# A two-helix minibinder on a prophage tail fiber domain

The binder covered a surface running from a patch of strands and loops out along one face of a long helix. That surface belonged to a prophage tail fiber N-terminal domain-containing protein from Enterobacterales, and the binder was a 63-residue design with two helices. All structures and outcomes here were predicted by a model, and none was measured.

Target sequence: MSVLISGVLTDGAGLPMSGYHIILKARQNTSAVVMRTVATVVTGSAGEYAFGAQTGRYDVYLRSCIEREYCVGDISVYDDSKPGTLNDFLTALDEGDLKPDVVKRFEEMVAQAQQSAEAAAESERQAGQHVADAQQIKSDCETLADNVQQNAEDV

Starting binder: SPHFKTKSERIEYLKREMLQDFNERAAEKIRRDPGDLEGIRAYIPELAKHVIRDFRVILGLLR

Co-folded model of the target and the binder:
Amino acid sequence: MSVLISGVLTDGAGLPMSGYHIILKARQNTSAVVMRTVATVVTGSAGEYAFGAQTGRYDVYLRSCIEREYCVGDISVYDDSKPGTLNDFLTALDEGDLKPDVVKRFEEMVAQAQQSAEAAAESERQAGQHVADAQQIKSDCETLADNVQQNAEDV
Amino acid sequence: SPHFKTKSERIEYLKREMLQDFNERAAEKIRRDPGDLEGIRAYIPELAKHVIRDFRVILGLLR
Repeated sequence: MSVLISGVLTDGAGLPMSGYHIILKARQNTSAVVMRTVATVVTGSAGEYAFGAQTGRYDVYLRSCIEREYCVGDISVYDDSKPGTLNDFLTALDEGDLKPDVVKRFEEMVAQAQQSAEAAAESERQAGQHVADAQQIKSDCETLADNVQQNAEDV
Repeated sequence: SPHFKTKSERIEYLKREMLQDFNERAAEKIRRDPGDLEGIRAYIPELAKHVIRDFRVILGLLR
């Protein structure tokens, strides 16, 4: 028996998100913890998704076009589970609203990381210039040594 | 994979993971293309936009 999980993926403002991969990974029943991909579903042009899930417990991953997948949570599917959205299953045991500023706070964290990355790039450029300057000094010293040797031999 | 009791704990974990991914990708770009400041400066804002968009999608999924 499979349970239908279906809905529309949006960006929180209602914009449908096409081309996202929803990946279900089930734990192997072994002495080692091994996750096995059991389903991959790609959202359609209207952000829509639909898949049947067997009973079990799954970790759910989301991947956009940037090829990084993120674990968004876990779901449990029972023989008596009702069909529903992926949200319904991901939040079945969770309650409460998120604070309205959670997106703004994340945007601020990313902005700080952008500034740090720019500073790191400039530091790398400056370090490269110092190495180039040192290499030029070394080369100049080698040229001088060669000239001294040549002058001694000419005499 | 992590398992959390609350939506808030799950979101805090995701914020750290997604920020770490941003930092790792930014560092990788700098390492691969040293001295290409124009390319790095173009890449970083686009990466930030994608990460923020993915975060908003995940928030909508966990609402």

Each variant was made from the best design so far, called the reference, and compared with it. All mutations were in the binder.

## The terminal loops and helix 2

R63Q changed the binder's last residue, which only grazed target N87 and T91. The model rated the variant about level with the reference, and it was not kept. Q63 settled against target L98, a contact that apparently added little.

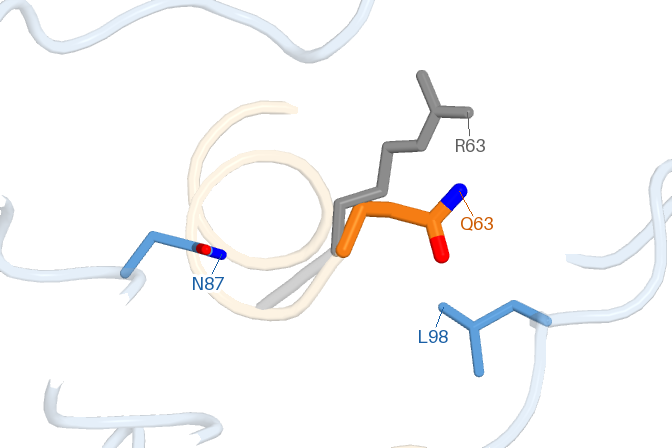
R63Q near target N87 and L98, with the old side chain in gray, the new one in orange and target residues in blue. Only one of the repeated predictions is pictured each time, with dashes for its possible hydrogen bonds; the text counts only contacts that most of the models share.

K5H replaced a lysine in the N-terminal loop that brushed target D94. Predicted binding was essentially unchanged, and the reference stayed. H5 had no stable partner, suggesting that the lysine's charge had contributed little.

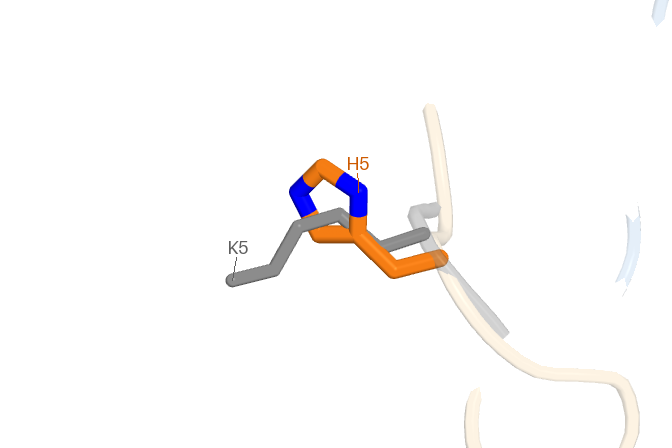
K5H, with no target residue close enough to be drawn.

K5Y/R53W altered that lysine again, along with a helix 2 arginine lying against target M17. The result was a large predicted loss. Y5 skimmed target A92 and W53 still met M17. Farther along, binder L61 gained target V72 but lost its backbone hydrogen bond to target N87, and binder L62 left target L90. The bulky tryptophan may have displaced the end of the helix, although the tyrosine could not be cleared of blame.

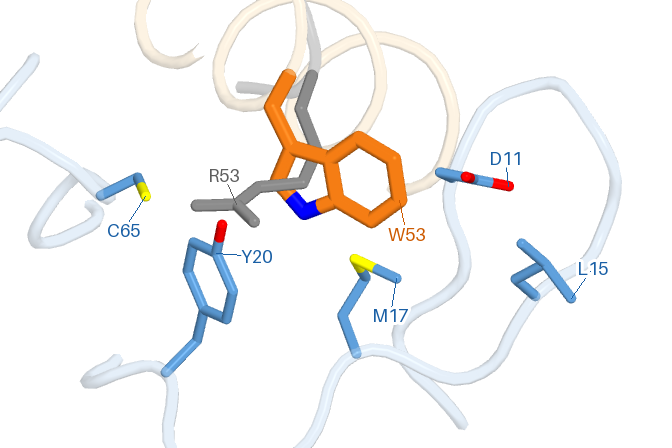
R53W among target D11, L15, M17, Y20 and C65.

I58M changed a helix 2 isoleucine resting on target Y70 and V72. By the model, this variant was far less likely to bind. It could not be placed on the target with confidence, so its contacts were unknown. Methionine is longer and unbranched, and plausibly did not fit against the strand there.

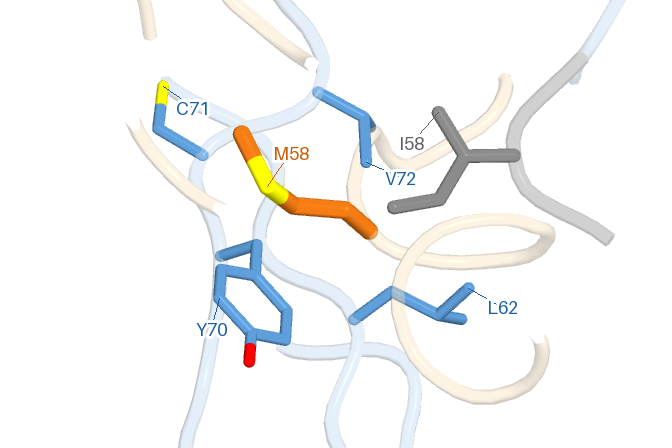
I58M laid onto the earlier design's pose, beside target L62, Y70, C71 and V72.

L14I/R63H combined a helix 1 leucine that lightly touched target Y70, C71 and V72 with the terminal arginine near target N87 and T91. The score hardly moved, and neither mutation was kept. I14 packed against V72, H63 grazed target N87 and L98, and binder I52 lost target F106. Position 63 again seemed tolerant.

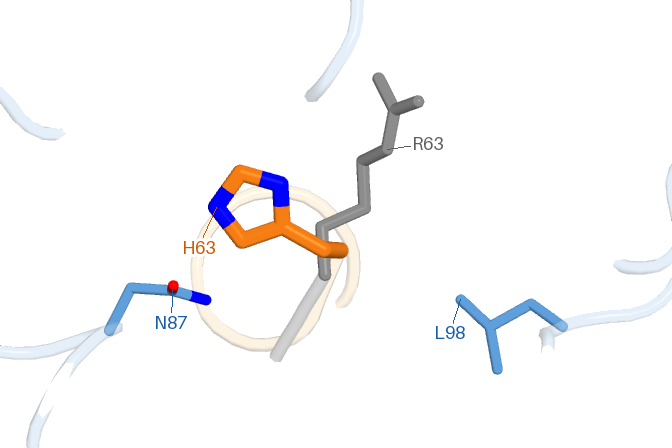
R63H near target N87 and L98.

## Helix 1 and the middle of helix 2

S8Q lengthened a serine, early in helix 1, that had no lasting contact with the target. It brought a predicted gain and became the reference. Q8 lay against target K99 and hydrogen-bonded to its backbone. The longer side chain probably let an amide reach a loop that serine could not.

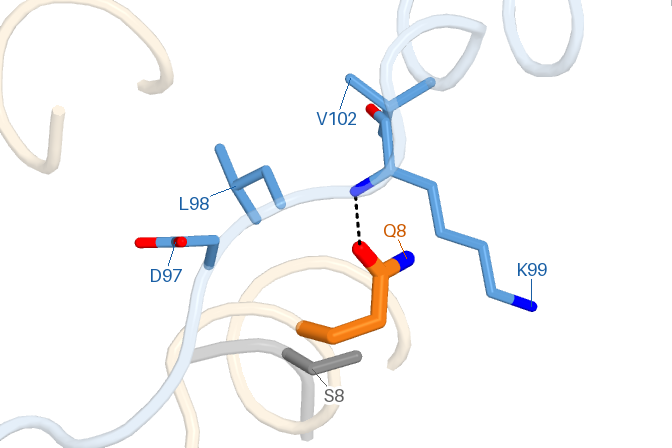
S8Q beside target D97, L98, K99 and V102.

D21Q/I44T changed one residue in each helix. D21 had packed against target R68 and Y70, with a salt bridge to the first and a hydrogen bond to the second, while I44 lay on target Q114 and A117. The variant was far inferior by the score. Q21 kept Y70 and touched target E67, but the R68 salt bridge passed to binder E24. T44 shifted to target A113, binder D54 came near the like-charged E67, and binder Q8 lost its hydrogen bond. Removing the charge at 21 and shrinking the nonpolar side chain at 44 could each have contributed.

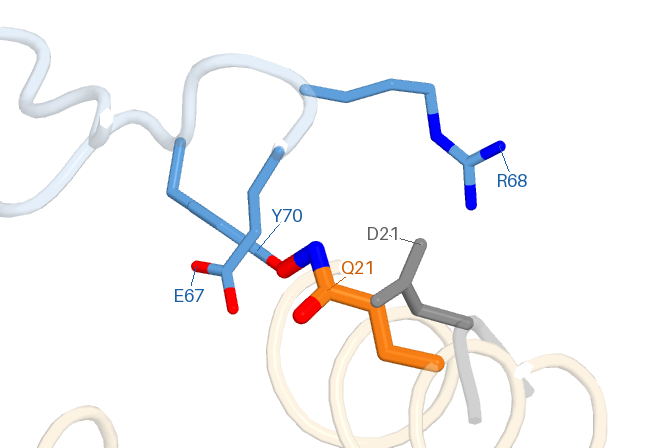
D21Q with target E67, R68 and Y70.

K15M/P45A replaced a lysine lying across target F106 and M109, and a helix 2 proline that grazed target Q114 and E118. The model judged this variant more likely to bind, so both mutations joined S8Q in the reference. M15 spread over target V102, R105, F106 and M109, while A45 only brushed Q114. Binder E12 gained a salt bridge to R105, and binder R41 met E118. Methionine probably suited this largely nonpolar patch and removed a positive charge near R105. Alanine may also have steadied helix 2, so the credit could not be divided.

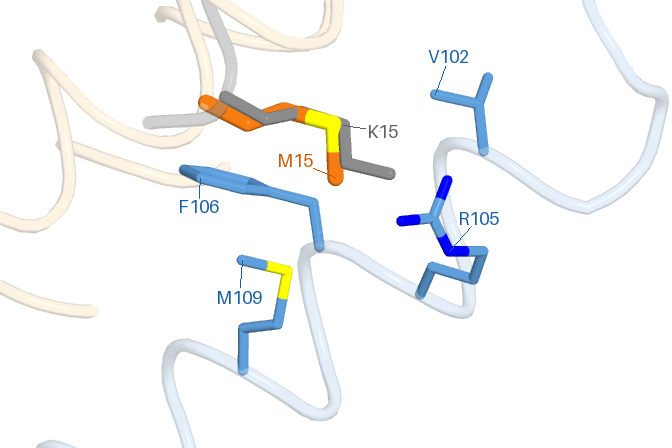
K15M against target V102, R105, F106 and M109.

## The end of helix 2

R56Y/L61A changed an arginine that touched target D11 and formed a salt bridge with target E107, and a leucine nestled among target L9, L62, L86 and L90. A large predicted loss followed. Y56 touched D11 and target V103 and made only a hydrogen bond to E107, while A61 scarcely reached the leucines. Binder F55 and L62 also lost packing. An underfilled hydrophobic pocket was a likely cause, perhaps compounded by the missing salt bridge.

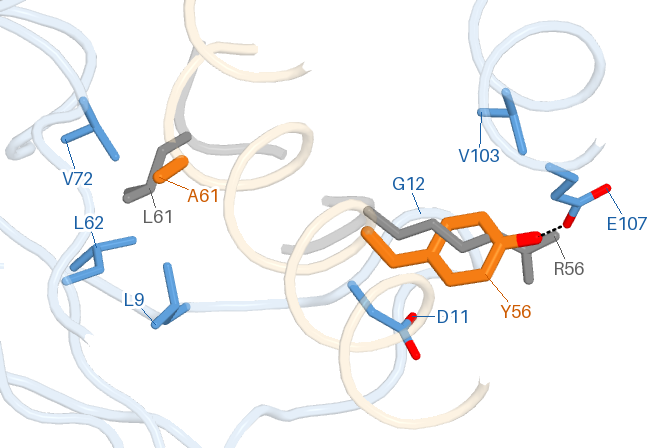
L61A and R56Y with target L9, D11, G12, L62, V72, V103 and E107.

I58T returned to the isoleucine that, in this reference, rested on target V72. The variant was about as likely to bind, by the model, and was not adopted. T58 kept that contact, though binder S1 lost target C71 and binder M15 lost target R105. Threonine shares isoleucine's β-branch, so taken with I58M, the result suggested that a compact shape mattered more here than hydrophobicity.

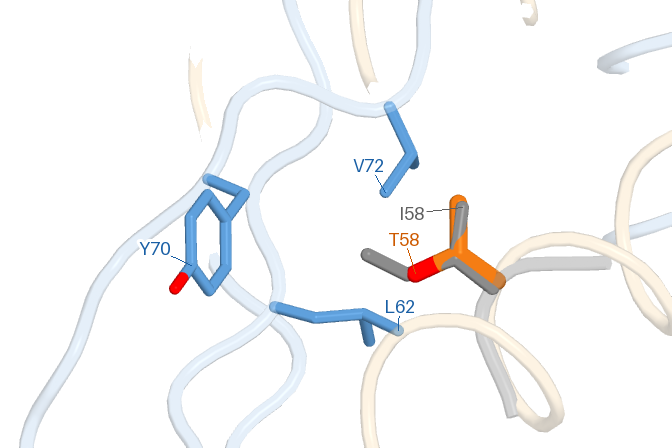
I58T near target L62, Y70 and V72.

## Along both helices

M15L/R25Y replaced the methionine covering target V102, R105, F106 and M109, and a helix 1 arginine hydrogen-bonded to the backbone of target I66. It was inferior by the score. L15 retained only F106 and M109, whereas Y25 preserved the backbone bond and added packing and a hydrogen bond with target R68. Leucine's shorter reach offered one explanation, though the tyrosine's effect was not isolated.

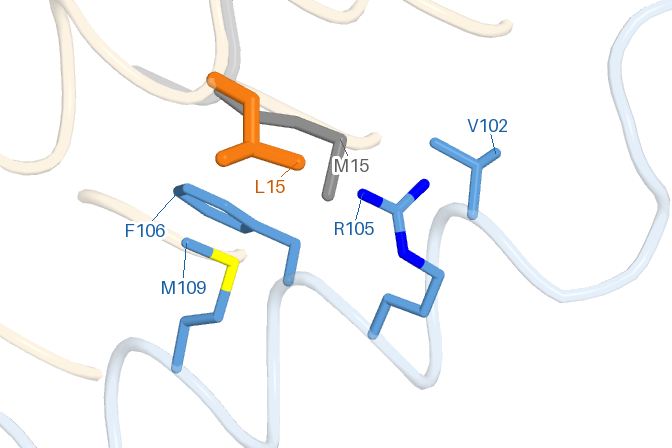
M15L against target V102, R105, F106 and M109.

E24F/I44F changed a helix 1 glutamate paired with target R68, and the isoleucine on target Q114 and A117. The model saw neither a clear gain nor a clear loss, and the reference stood. F24 found no steady partner, and F44 lay on target A117 and E118. The E24 salt bridge appeared dispensable with binder D21 present, unless the ring at 44 had offset its removal.

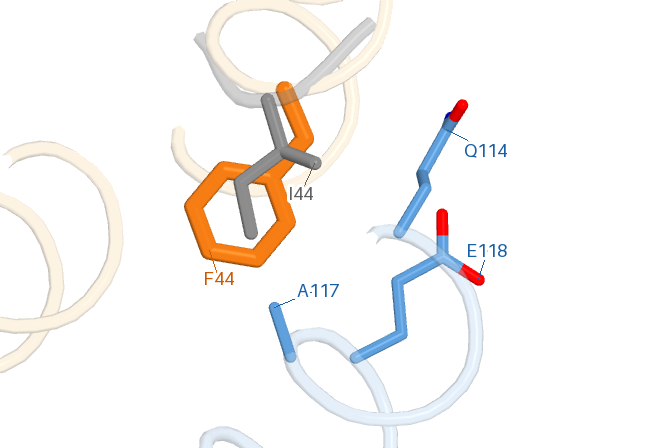
I44F beside target Q114, A117 and E118.

T6S/H50E altered a loop threonine that brushed target E95, and a helix 2 histidine lying on target C65 and I66. It scored much like the reference and was set aside. Both new residues kept the same partners, which may explain the tolerance. Binder S1 exchanged target C71 for target D59, and binder R10 hydrogen-bonded to the backbone of target L90.

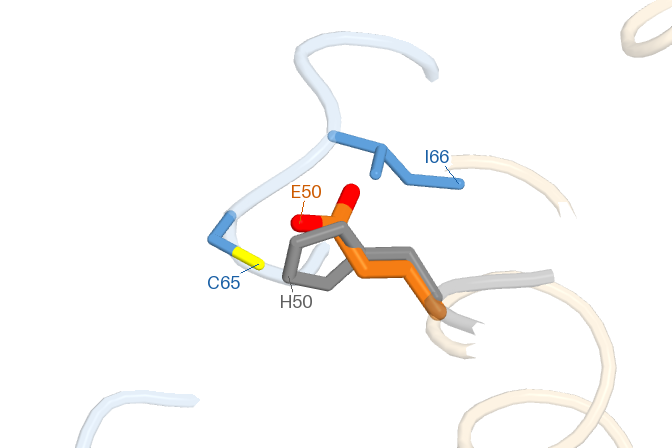
H50E against target C65 and I66.

Q8E/L61W changed the glutamine bonded to the backbone of target K99, and the leucine among target L9, L62, L86 and L90. The model found binding much less likely. E8 only skimmed target D97 and K99, as might be expected of a carboxylate that cannot donate a hydrogen bond and would be repelled by D97. W61 touched target L9, V72 and L86, but lost target L62 and L90 and the backbone bond to target N87. The pocket may have been too tight for tryptophan, though either mutation could have driven the loss.

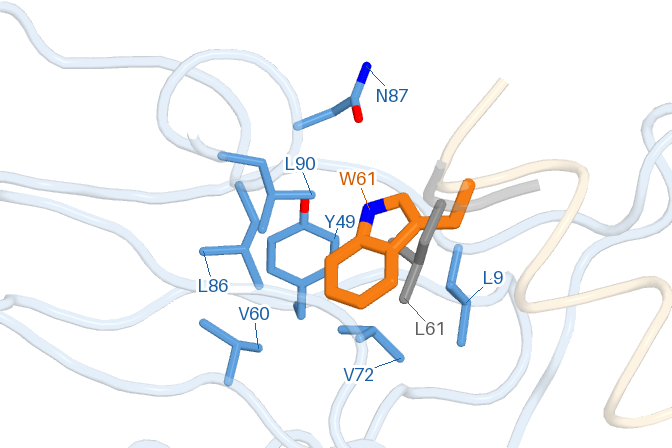
L61W among target L9, Y49, V60, V72, L86, N87 and L90.

M18Q/A26E replaced a helix 1 methionine spanning target Y70 and F106, and an alanine that grazed target A117. This pair gave a large predicted loss. The binder shifted on the target: Q18 held only Y70, E26 brushed target K138, and binder Q8 left target K99. A polar amide was probably a poor substitute between two aromatic rings, but the added charge at 26 may also have moved the binder.

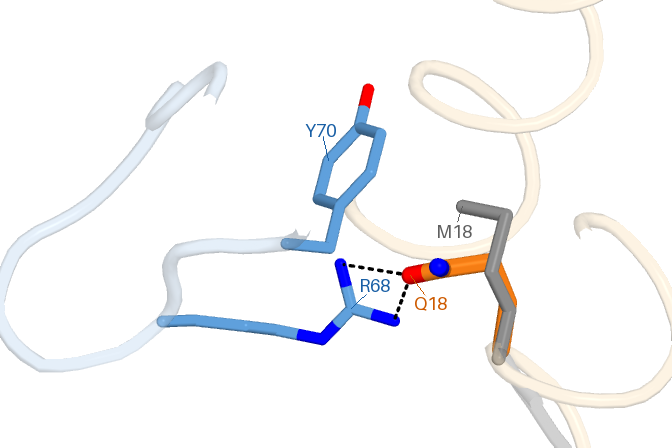
M18Q near target R68 and Y70, with the old binder laid onto the new pose.

R25I/I30R changed the arginine bonded to the backbone of target I66, and a helix 1 isoleucine lying on target A120, A121 and E124. The variant was superior by the score and became the reference. I25 packed against target R68, while R30 kept the isoleucine's partners and added a salt bridge to E124. Binder L61 and R63 lost their backbone hydrogen bonds to target N87. The pair plausibly improved charge matching, removing a positive group near R68 and placing one beside E124, but neither mutation was tested alone.

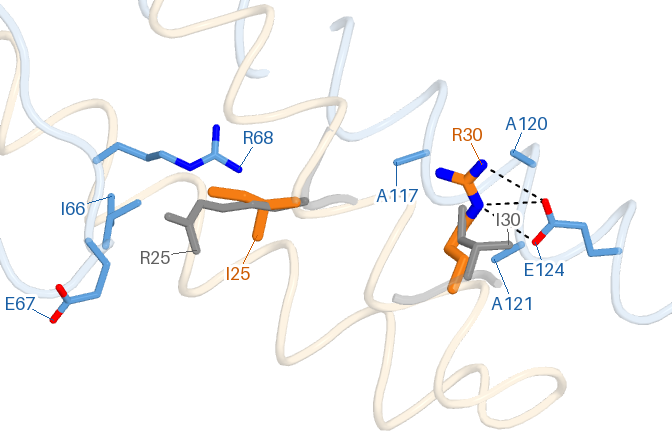
I30R and R25I with target I66, E67, R68, A117, A120, A121 and E124.

## What the predictions favored

The best design carried S8Q/K15M/R25I/I30R/P45A. It was far more likely to bind than the start, by the model, and its interface was predicted with confidence.

Final binder: SPHFKTKQERIEYLMREMLQDFNEIAAEKRRRDPGDLEGIRAYIAELAKHVIRDFRVILGLLR

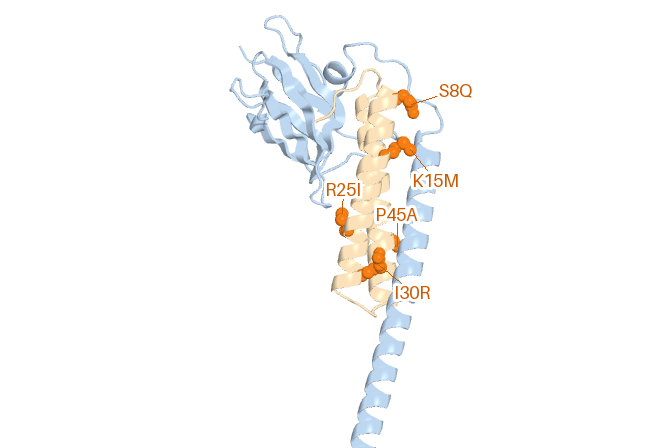
The final complex, with the target in pale blue, the binder in pale orange and the side chains that differ from the start as orange spheres.

The predictions favored a nonpolar core against the target's long helix. Binder M15 and M18 covered target F106, alongside binder V51, I52 and F55, which were never varied. At the strand patch, they favored a compact, branched residue at binder position 58 and leucine at 61, facing target L9, L86 and L90.

Around that core, the favored design had glutamine at 8 for the backbone of target K99, aspartate at 21 and isoleucine at 25 beside target R68, and arginines at 30 and 56 for target E124 and E107. It also had alanine in place of the helix proline at 45. Binder positions 5, 6, 24, 50 and 63 looked permissive.

The clearest thing to avoid was methionine at 58. With less certainty, since they came from paired mutations, the predictions also disfavored a much smaller or larger residue at 61, tryptophan at 53, glutamate at 8, leucine at 15, a polar residue at 18 and loss of the charge at 21.